Interviewer: The target is a DUF6894 family protein from Qipengyuania, or possibly one domain of it: MDTSMPRYFFDLHDNFTETDDLGTELLDDPAARIAAVQFAGEVLKNEPEILEVGTLQIDARDTEGNILFTVDIRLKDRR

The starting antibody Fv, numbered sequentially along each chain, is: VH: QVQLQQSGPELVRPGVSVKISCKGSGYYTIILQAHWVKQSHAESLEWIGVIQPFFNSKNYNQKFKDKATMTVDISSSTAYLELARLTSEDSAIYYCARKRRSRTYSHYWGQGTLVTVSS VL: DIVMTQTPKFLLVSAGDKVTITCKASQSVDSYLTWYQQKPGQSPKLLIYYDNNGATGVPDRFTGSGYGTDFTFTISTVQAEDLAVYFCQQKLKGILTFGGGTKVEIK

Structure prediction before any mutation:
């Protein structure tokens, strides 16, 4: 049986874009979706000020460059 | 504030291994890609590789693939570089560097770890 | 297998002079060129990222430009505190390569 796992790339967008050149092997698209959400959570936990002047967006890409998922987070000041 | 504190200088004999640490503090210590760079002299910087702590993903410069091993302890926010089977050509200052992503774009570098391999 | 050829290796200049440093890549890069400054006894510091964007707190006298394989870093009016070694750095297919460095001294 072929046991190779798909590779996914997680690009981080805030005021700047950082493209993921490394990629990560994950079981499947559902696993990649969870990983994208967990990564966004870790970014926010470690840099809570990232949303003060913008948004946080994480794009999960496949090896062909298709964007499969986007996690888009915004802090709105309602005062 | 992100500060990167590296372990102290190493004076070692040829053939042994050393393990250098790079401990981060502040907000961005866990999610940033950590790079390792060798400086043999003032005008020589060589990229060793990069590790992404959250995904534990790694990419090595082919030159260092059999020399260097990068690891991360997420719970202590510490990155490690292990150098195997040292020779005099491995004597250098080794830097860790991490990116900070916030309202501004910047890089943070450790203070460097001097490794001296006595002949 | 990218080679970064950085020139010149050494500059001795006066305060107020313009400094120009070039880096030539052996292939077109797939990412942006980055410039670092390393003052004596210090770690490298990011000056220019994504070819021409100044990092936080970097004075306007530091600029970058370039296209394809040829890149230029400029200090418009050099100051005494600019004494340092300057490095270019590129990325291709996830691999980072530094130039050989340029030592700038102020007389």
């Amino acid at each position: 049986m072929d046991t190779s796992m798909p590779r996914y790339f997680f690009d981080l967008h805030d005021n700047f874009t950082e493209t993921d050149d490394l990629g990560t092997e994950l079981l499947d698209d559902p696993a990649a979706r969870i990983a994208a959400v967990q990564f966004a959570g870790e970014v926010l936990k470690n840099e809570p000020e990232i949303l003060e002047v913008g948004t946080l967006q994480i794009d999960a890409r496949d090896t062909e460059g298709n964007i499969l998922f986007t996690v888009d987070i915004r802090l709105k000041d309602r005062r | 504030q992100v500060q990167l504190q590296q372990s102290g200088p190493e004076l070692v004999r040829p053939g042994v291994s050393v393990k250098i640490s790079c401990k981060g503090s502040g907000y961005y210590t866990i999610i940033l890609q950590a790079h390792w760079v060798k400086q043999s002299h003032a005008e020589s910087l060589e990229w060793i590789g990069v590790i992404q702590p959250f995904f534990n993903s790694k990419n090595y410069n082919q030159k260092f693939k059999d020399k260097a091993t990068m690891t991360v302890d997420i719970s202590s926010s510490t990155a490690y570089l292990e150098l195997a089977r040292l020779t005099s050509e491995d004597s250098a200052i080794y830097y860790c560097a991490r990116k900070r992503r916030s309202r501004t774009y910047s890089h943070y570098w450790g203070q460097g770890t001097l490794v001296t391999v006595s002949s | 297998d990218i080679v970064m050829t950085q020139t010149p290796k050494f500059l001795l200049v006066s305060a107020g002079d313009k400094v120009t440093i070039t880096c030539k890549a052996s292939q077109s890069v797939d990412s942006y060129l980055t410039w670092y400054q390393q003052k004596p006894g210090q770690s490298p510091k990011l000056l220019i990222y994504y070819d021409n964007n100044g990092a936080t707190g970097v004075p306007d006298r530091f600029t970058g430009s370039g296209y394809g394989t040829d890149f230029t870093f400029t200090i418009s009016t050099v100051q005494a505190e600019d004494l340092a070694v300057y490095f270019c750095q590129q990325k291709l297919k996830g691999i980072l390569t530094f130039g050989g460095g340029t030592k700038v001294e102020i007389k």

Designer: The structures and effects described here are a model's predictions, plausible but unverified by measurement.

Interviewer: I only have budget for improved binding. Does heavy-chain phenylalanine 55 to serine, with arginine 101 to leucine, qualify?

Designer: It doesn't; predicted binding falls sharply. Originally, Phe55 in CDR-H2 rests against target Phe10, Thr24 and Phe39, while Arg101 in CDR-H3 lies along target Leu12 and Phe16 and forms a salt bridge with Glu18. The mutant has no reliable pose, so I can't apportion the loss between ring and charge.

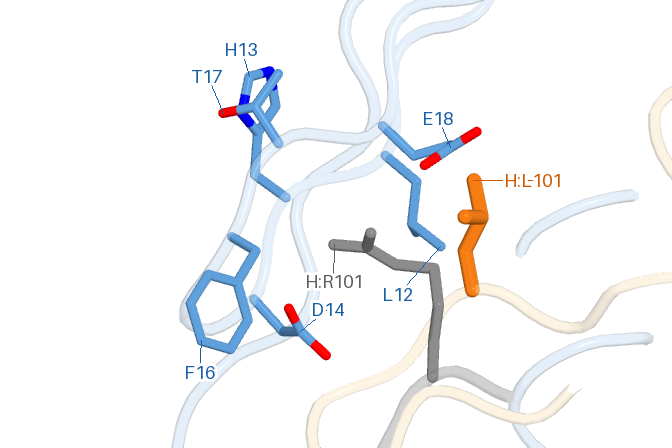
Heavy-chain arginine 101 to leucine near target Leu12, Phe16 and Glu18, with the old side chain gray, the new orange and the target blue. Only one of the repeated predictions is pictured each time, with dashes for its possible hydrogen bonds; the text counts only contacts that most of the models share.

Interviewer: Assess whether heavy-chain valine 50 to tryptophan, with arginine 103 to leucine, damages binding.

Designer: It does; modelled binding suffers badly. Val50 in CDR-H2 normally touches target Leu22, and Arg103 in CDR-H3 meets target Glu49 and Val53. Crowding or lost charge could be responsible, but the new pose is too uncertain to tell.

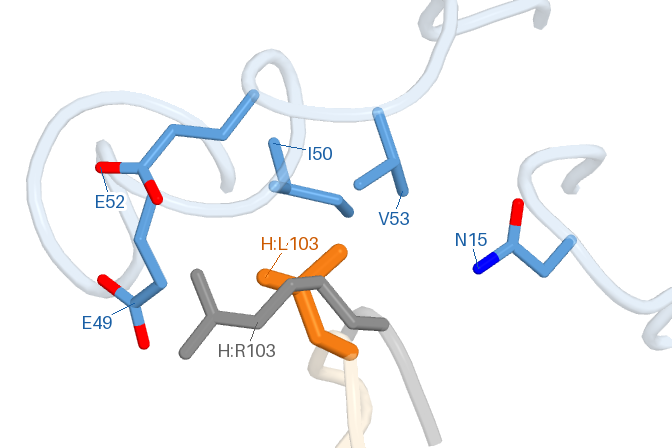
Heavy-chain arginine 103 to leucine near target Glu49 and Val53.

Interviewer: Is heavy-chain phenylalanine 54 to glycine, with light-chain glycine 94 to valine, a gain or a loss?

Designer: A predicted loss. Phe54 in CDR-H2 covers Gln38, Phe39 and Glu42 on a target helix; glycine only grazes Phe39. Val94 in CDR-L3 reaches target Arg7, but the pose shifts, and heavy-chain Arg100 loses its salt bridge to target Glu47.

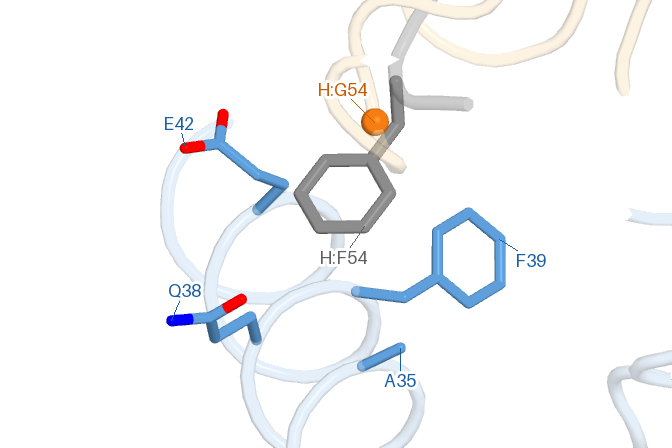
Heavy-chain phenylalanine 54 to glycine near target Gln38, Phe39 and Glu42.

Interviewer: Does heavy-chain tyrosine 28 to valine, with phenylalanine 54 to isoleucine, earn a place in my budget?

Designer: No; computed binding goes down. In CDR-H1, Val28 gives up the tyrosine's contacts with target Asn46 and Glu47, while Ile54 no longer reaches target Gln38. The antibody shifts again, suggesting these rings help seat it.

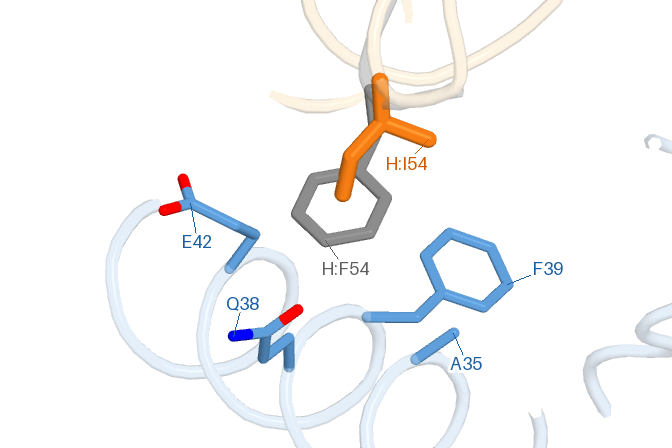
Heavy-chain phenylalanine 54 to isoleucine near target Gln38, Phe39 and Glu42.

Interviewer: Does heavy-chain phenylalanine 54 to tryptophan, with tyrosine 105 to histidine, harm binding?

Designer: It does, in the prediction. Trp54 keeps the same helix partners, and His105 in CDR-H3 adds contact with target Phe16. Those contacts don't explain the decline.

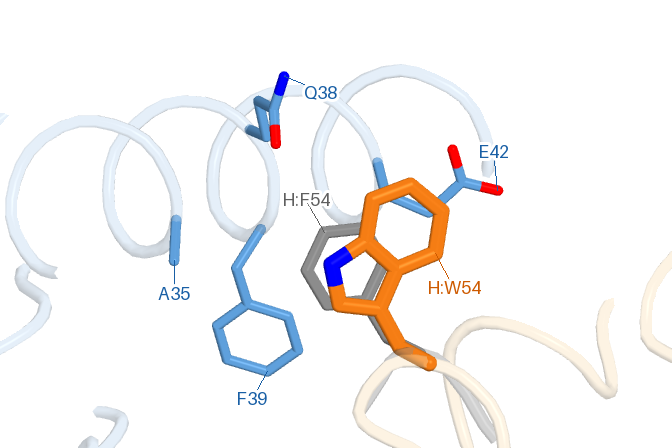
Heavy-chain phenylalanine 54 to tryptophan near target Gln38, Phe39 and Glu42.

Interviewer: Gain or loss for heavy-chain valine 50 to phenylalanine, with light-chain tyrosine 50 to isoleucine?

Designer: A modelled loss. Heavy-chain Phe50 touches target Leu22 as valine does, so its bulk finds no new partner. In CDR-L2, isoleucine loses the tyrosine's faint contact with target Glu18. Either could matter.

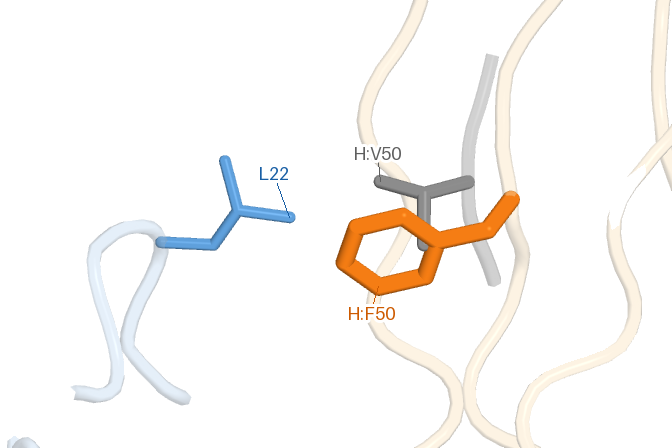
Heavy-chain valine 50 to phenylalanine near target Leu22.

Interviewer: Does heavy-chain arginine 101 to proline, with light-chain lysine 91 to histidine, qualify as an improvement?

Designer: It doesn't; expected binding drops. Pro101 merely brushes target Glu18, and His91 in CDR-L3 loses the lysine's salt bridge to target Asp21. Removing positive charge opposite these acidic loop residues is a plausible cause.

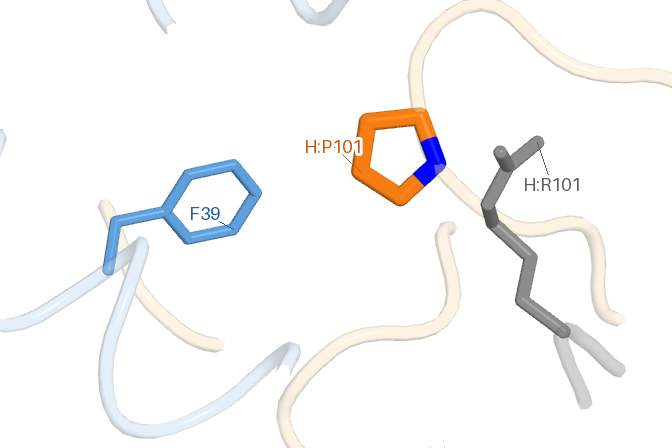
Heavy-chain arginine 101 to proline, with the old binder overlaid on the new pose and target Phe39 drawn.

Interviewer: Assess whether heavy-chain tyrosine 28 to asparagine, with phenylalanine 54 to tyrosine, hurts.

Designer: It does; predicted binding suffers. Asn28 retains target Asn46 but not Glu47, while Tyr54 keeps the helix contacts. The lost contact or the added hydroxyl might be the cost.

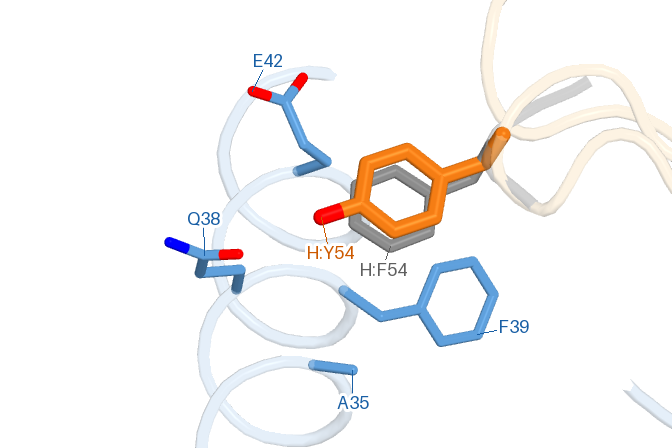
Heavy-chain phenylalanine 54 to tyrosine near target Gln38, Phe39 and Glu42.

Interviewer: Which way does heavy-chain asparagine 59 to glutamate, with light-chain lysine 91 to histidine, move binding?

Designer: Downward, by the model. In CDR-H2, Glu59 largely loses the asparagine's hold on target Leu22, and light-chain His91 again misses target Asp21. Both mutations make the antibody more negative, which probably suits this acidic surface poorly.

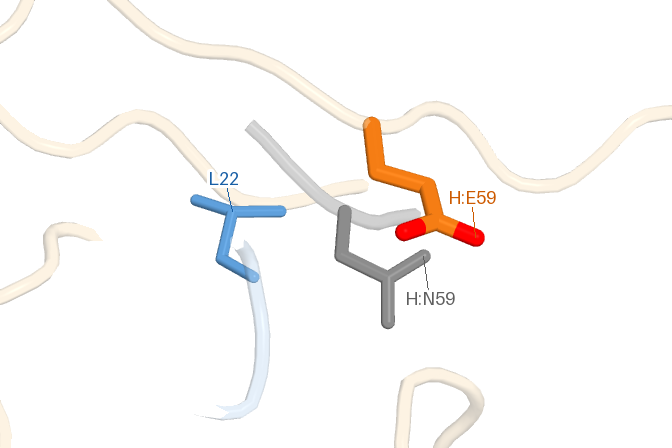
Heavy-chain asparagine 59 to glutamate near target Leu22.

Interviewer: Is heavy-chain arginine 101 to asparagine, with arginine 103 to lysine, worth my budget?

Designer: No; predicted binding is about flat. Asn101 gives up the arginine's contacts and only skims target Glu47, while Lys103 leaves target Val53 but pairs with both Glu49 and Glu52. The effects may cancel. The starting design remains the current lead.

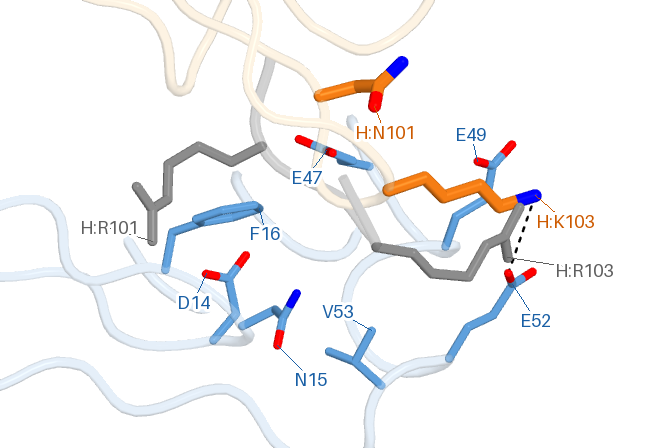
Heavy-chain arginine 101 to asparagine and arginine 103 to lysine near target Glu47, Glu49 and Glu52.

Interviewer: Does heavy-chain phenylalanine 54 to proline, with light-chain tyrosine 50 to tryptophan, damage binding?

Designer: It does; computed binding weakens. Pro54 keeps target Phe39 but loses Gln38 and Glu42, and light-chain Trp50 finds no stable partner. Proline presumably covers too little of the helix.

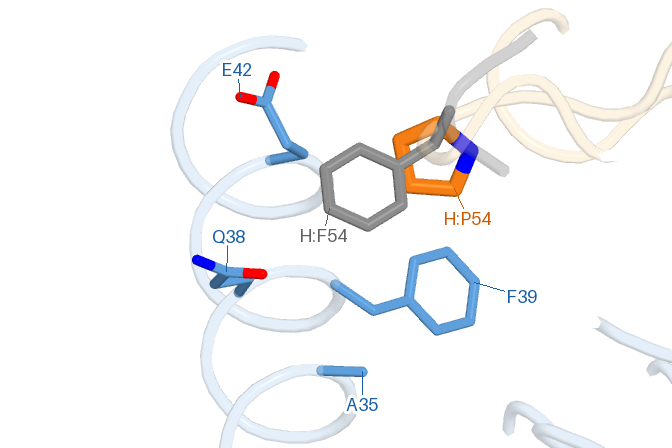
Heavy-chain phenylalanine 54 to proline near target Gln38, Phe39 and Glu42.

Interviewer: Is heavy-chain tyrosine 28 to histidine, with glutamine 33 to lysine, a gain or a loss?

Designer: A predicted gain, and this becomes the current lead. His28 loses target Glu47 but stays against Asn46, hydrogen-bonding to it through its own backbone. Also in CDR-H1, Lys33 turns the glutamine's glancing contact with target Glu18 into a salt bridge. That charge pairing looks helpful, though neither mutation is tested alone.

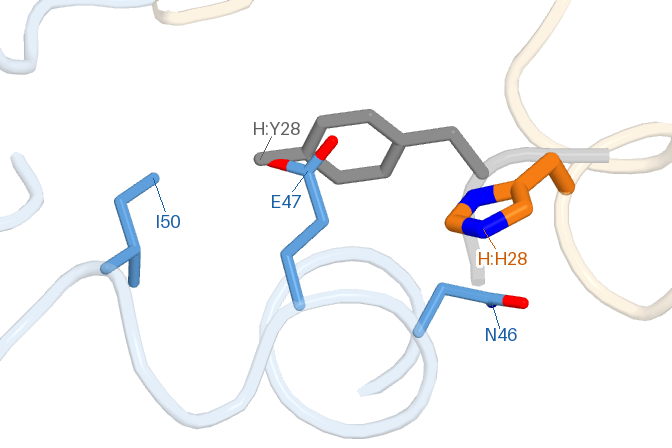
Heavy-chain tyrosine 28 to histidine near target Asn46 and Glu47.

Interviewer: On that lead, does heavy-chain isoleucine 30 to valine, with arginine 100 to valine, qualify for my budget?

Designer: It doesn't; modelled binding goes down. In CDR-H1, the shorter Val30 loosens contact with target Glu42. In CDR-H3, Val100 loses the arginine's packing and salt bridge with target Glu47. Both seem to lack reach.

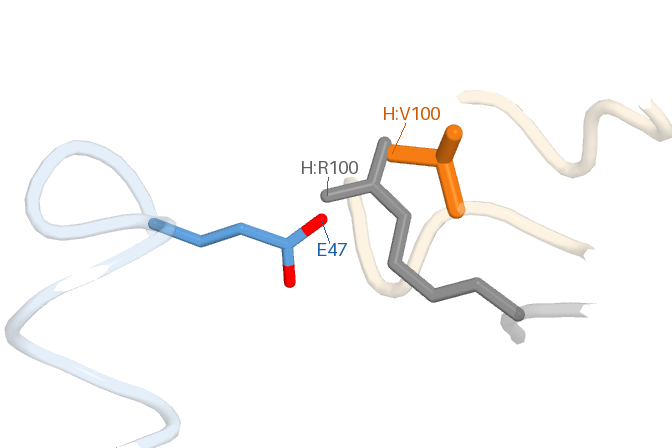
Heavy-chain arginine 100 to valine near target Glu47.

Interviewer: Assess whether heavy-chain lysine 33 to tyrosine, with phenylalanine 55 to isoleucine, impairs binding.

Designer: It does, severely, in the prediction. The design removes the charge facing target Glu18 and the ring against target Phe10 and Phe39. No dependable pose emerges, so the new contacts are unknown.

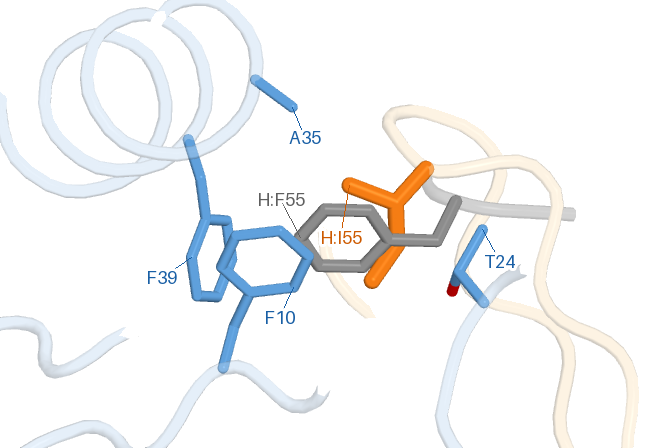
Heavy-chain phenylalanine 55 to isoleucine near target Phe10, Thr24 and Phe39.

Interviewer: Gain or loss for heavy-chain phenylalanine 55 to tyrosine, with serine 57 to threonine?

Designer: A large predicted loss. Tyr55 keeps the same partners, and Thr57 in CDR-H2 adds target Thr24 to Leu22, so the contacts don't explain it. Perhaps a hydroxyl sits badly beside the target's phenylalanines.

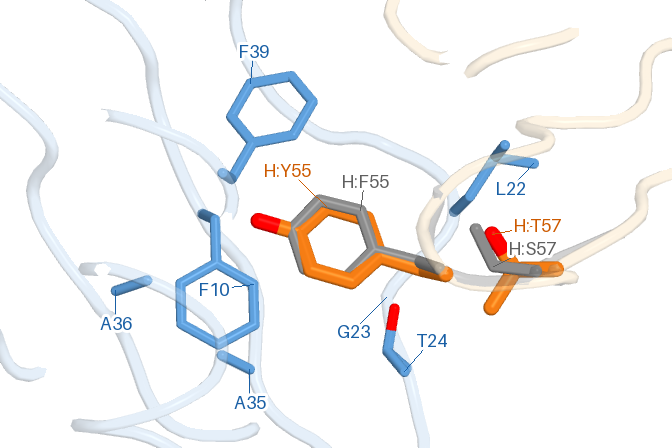
Heavy-chain phenylalanine 55 to tyrosine and serine 57 to threonine near target Phe10, Leu22, Thr24 and Phe39.

Interviewer: Does heavy-chain isoleucine 30 to leucine, with serine 57 to arginine, make the cut?

Designer: No; computed binding drops steeply. Arg57 gains a salt bridge to target Asp20 and hydrogen bonds to Gly23 and Thr24. But Leu30 loses target Glu42, Val50 leaves target Leu22, and Arg100 leaves target Glu47. The new bonds apparently can't repay that disruption.

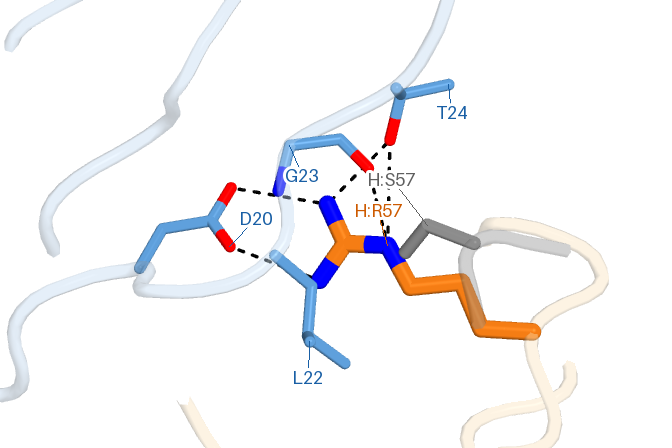
Heavy-chain serine 57 to arginine near target Asp20, Gly23 and Thr24.

Interviewer: Does heavy-chain phenylalanine 55 to tyrosine, with arginine 103 to tyrosine, hurt binding?

Designer: It does; predicted binding suffers greatly. Tyr55 again retains its partners, while Tyr103 loses target Phe16 and Val53, the arginine's contacts in the current lead. Suspicion of the hydroxyl at 55 grows, though it is never isolated.

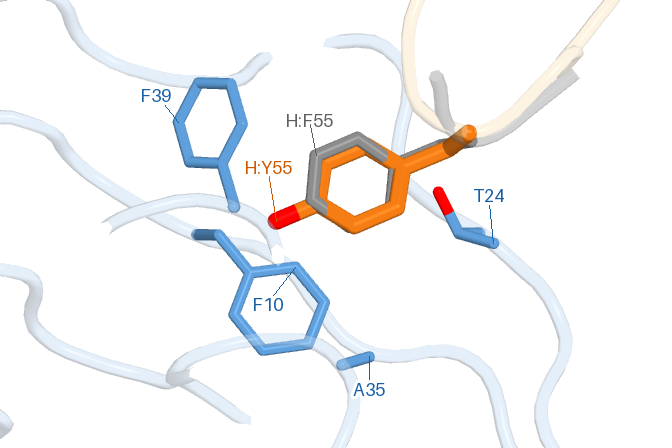
Heavy-chain phenylalanine 55 to tyrosine near target Phe10, Thr24 and Phe39.

Interviewer: Is heavy-chain arginine 101 to lysine, with serine 106 to lysine, a gain or a loss?

Designer: A modelled gain, and both carry forward. In CDR-H3, Lys106 packs against target Glu47 and forms a salt bridge, where serine has no lasting contact. Lys101 stays against target Glu18 but drops the current lead's bridge to Asp14, and Lys33 loses its bridge to Glu18. Arg100 now pairs with all these acids. Added positive charge may explain the gain, but the mutations share the credit.

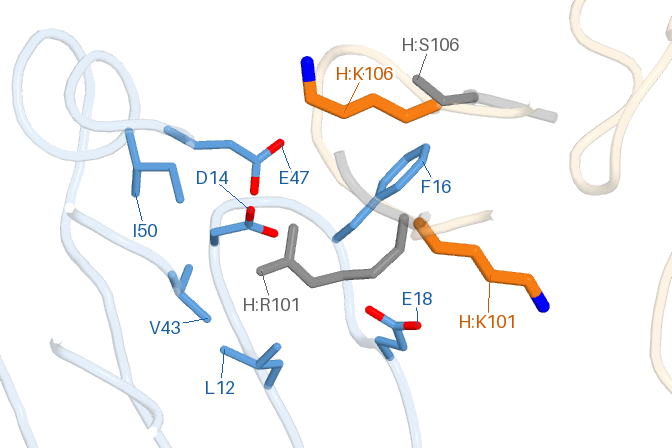
Heavy-chain arginine 101 to lysine and serine 106 to lysine near target Asp14, Glu18 and Glu47.

Interviewer: Which design is best overall?

Designer: This last one, with heavy-chain His28, Lys33, Lys101 and Lys106. Its modelled interface is confident, and its predicted binding is far better than the start's: VH: QVQLQQSGPELVRPGVSVKISCKGSGYHTIILKAHWVKQSHAESLEWIGVIQPFFNSKNYNQKFKDKATMTVDISSSTAYLELARLTSEDSAIYYCARKRKSRTYKHYWGQGTLVTVSS VL: DIVMTQTPKFLLVSAGDKVTITCKASQSVDSYLTWYQQKPGQSPKLLIYYDNNGATGVPDRFTGSGYGTDFTFTISTVQAEDLAVYFCQQKLKGILTFGGGTKVEIK

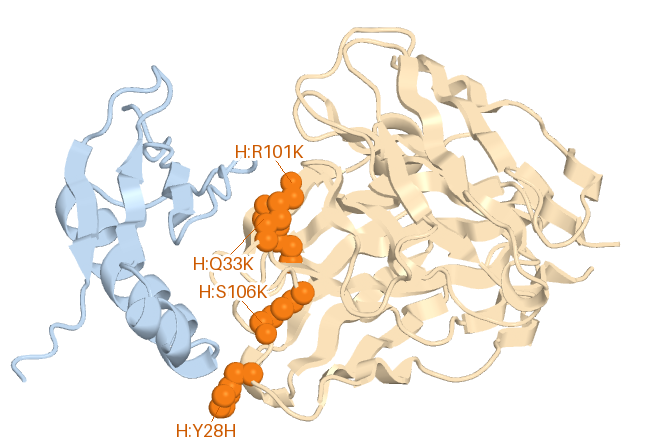
The final complex, target pale blue and binder pale orange, with side chains that differ from the start as orange spheres.

Interviewer: What does this target want from a binder?

Designer: The predictions favor hydrophobic packing beside positive charge. On the heavy chain, that means Phe54 and Ile31 against the target helix around Phe39 and Glu42, Ile30 at Glu42, and Phe55 between target Phe10 and Phe39. Compact Val50, Ser57 and Asn59 surround target Leu22, and His28 meets target Asn46.

The target's acidic loops appear to want long, basic side chains: heavy-chain Arg100, Lys101 and Lys106 around Asp14, Glu18 and Glu47, and light-chain Lys91 at Asp21. Heavy-chain 103 seems best kept basic too.

Since mutations come in pairs, the cautions are inferences: avoid replacing heavy-chain Phe54 or Phe55, adding bulk beside target Leu22, or stripping charge from heavy-chain 100 and light-chain 91. A new salt bridge seems worthwhile only when the surrounding packing survives.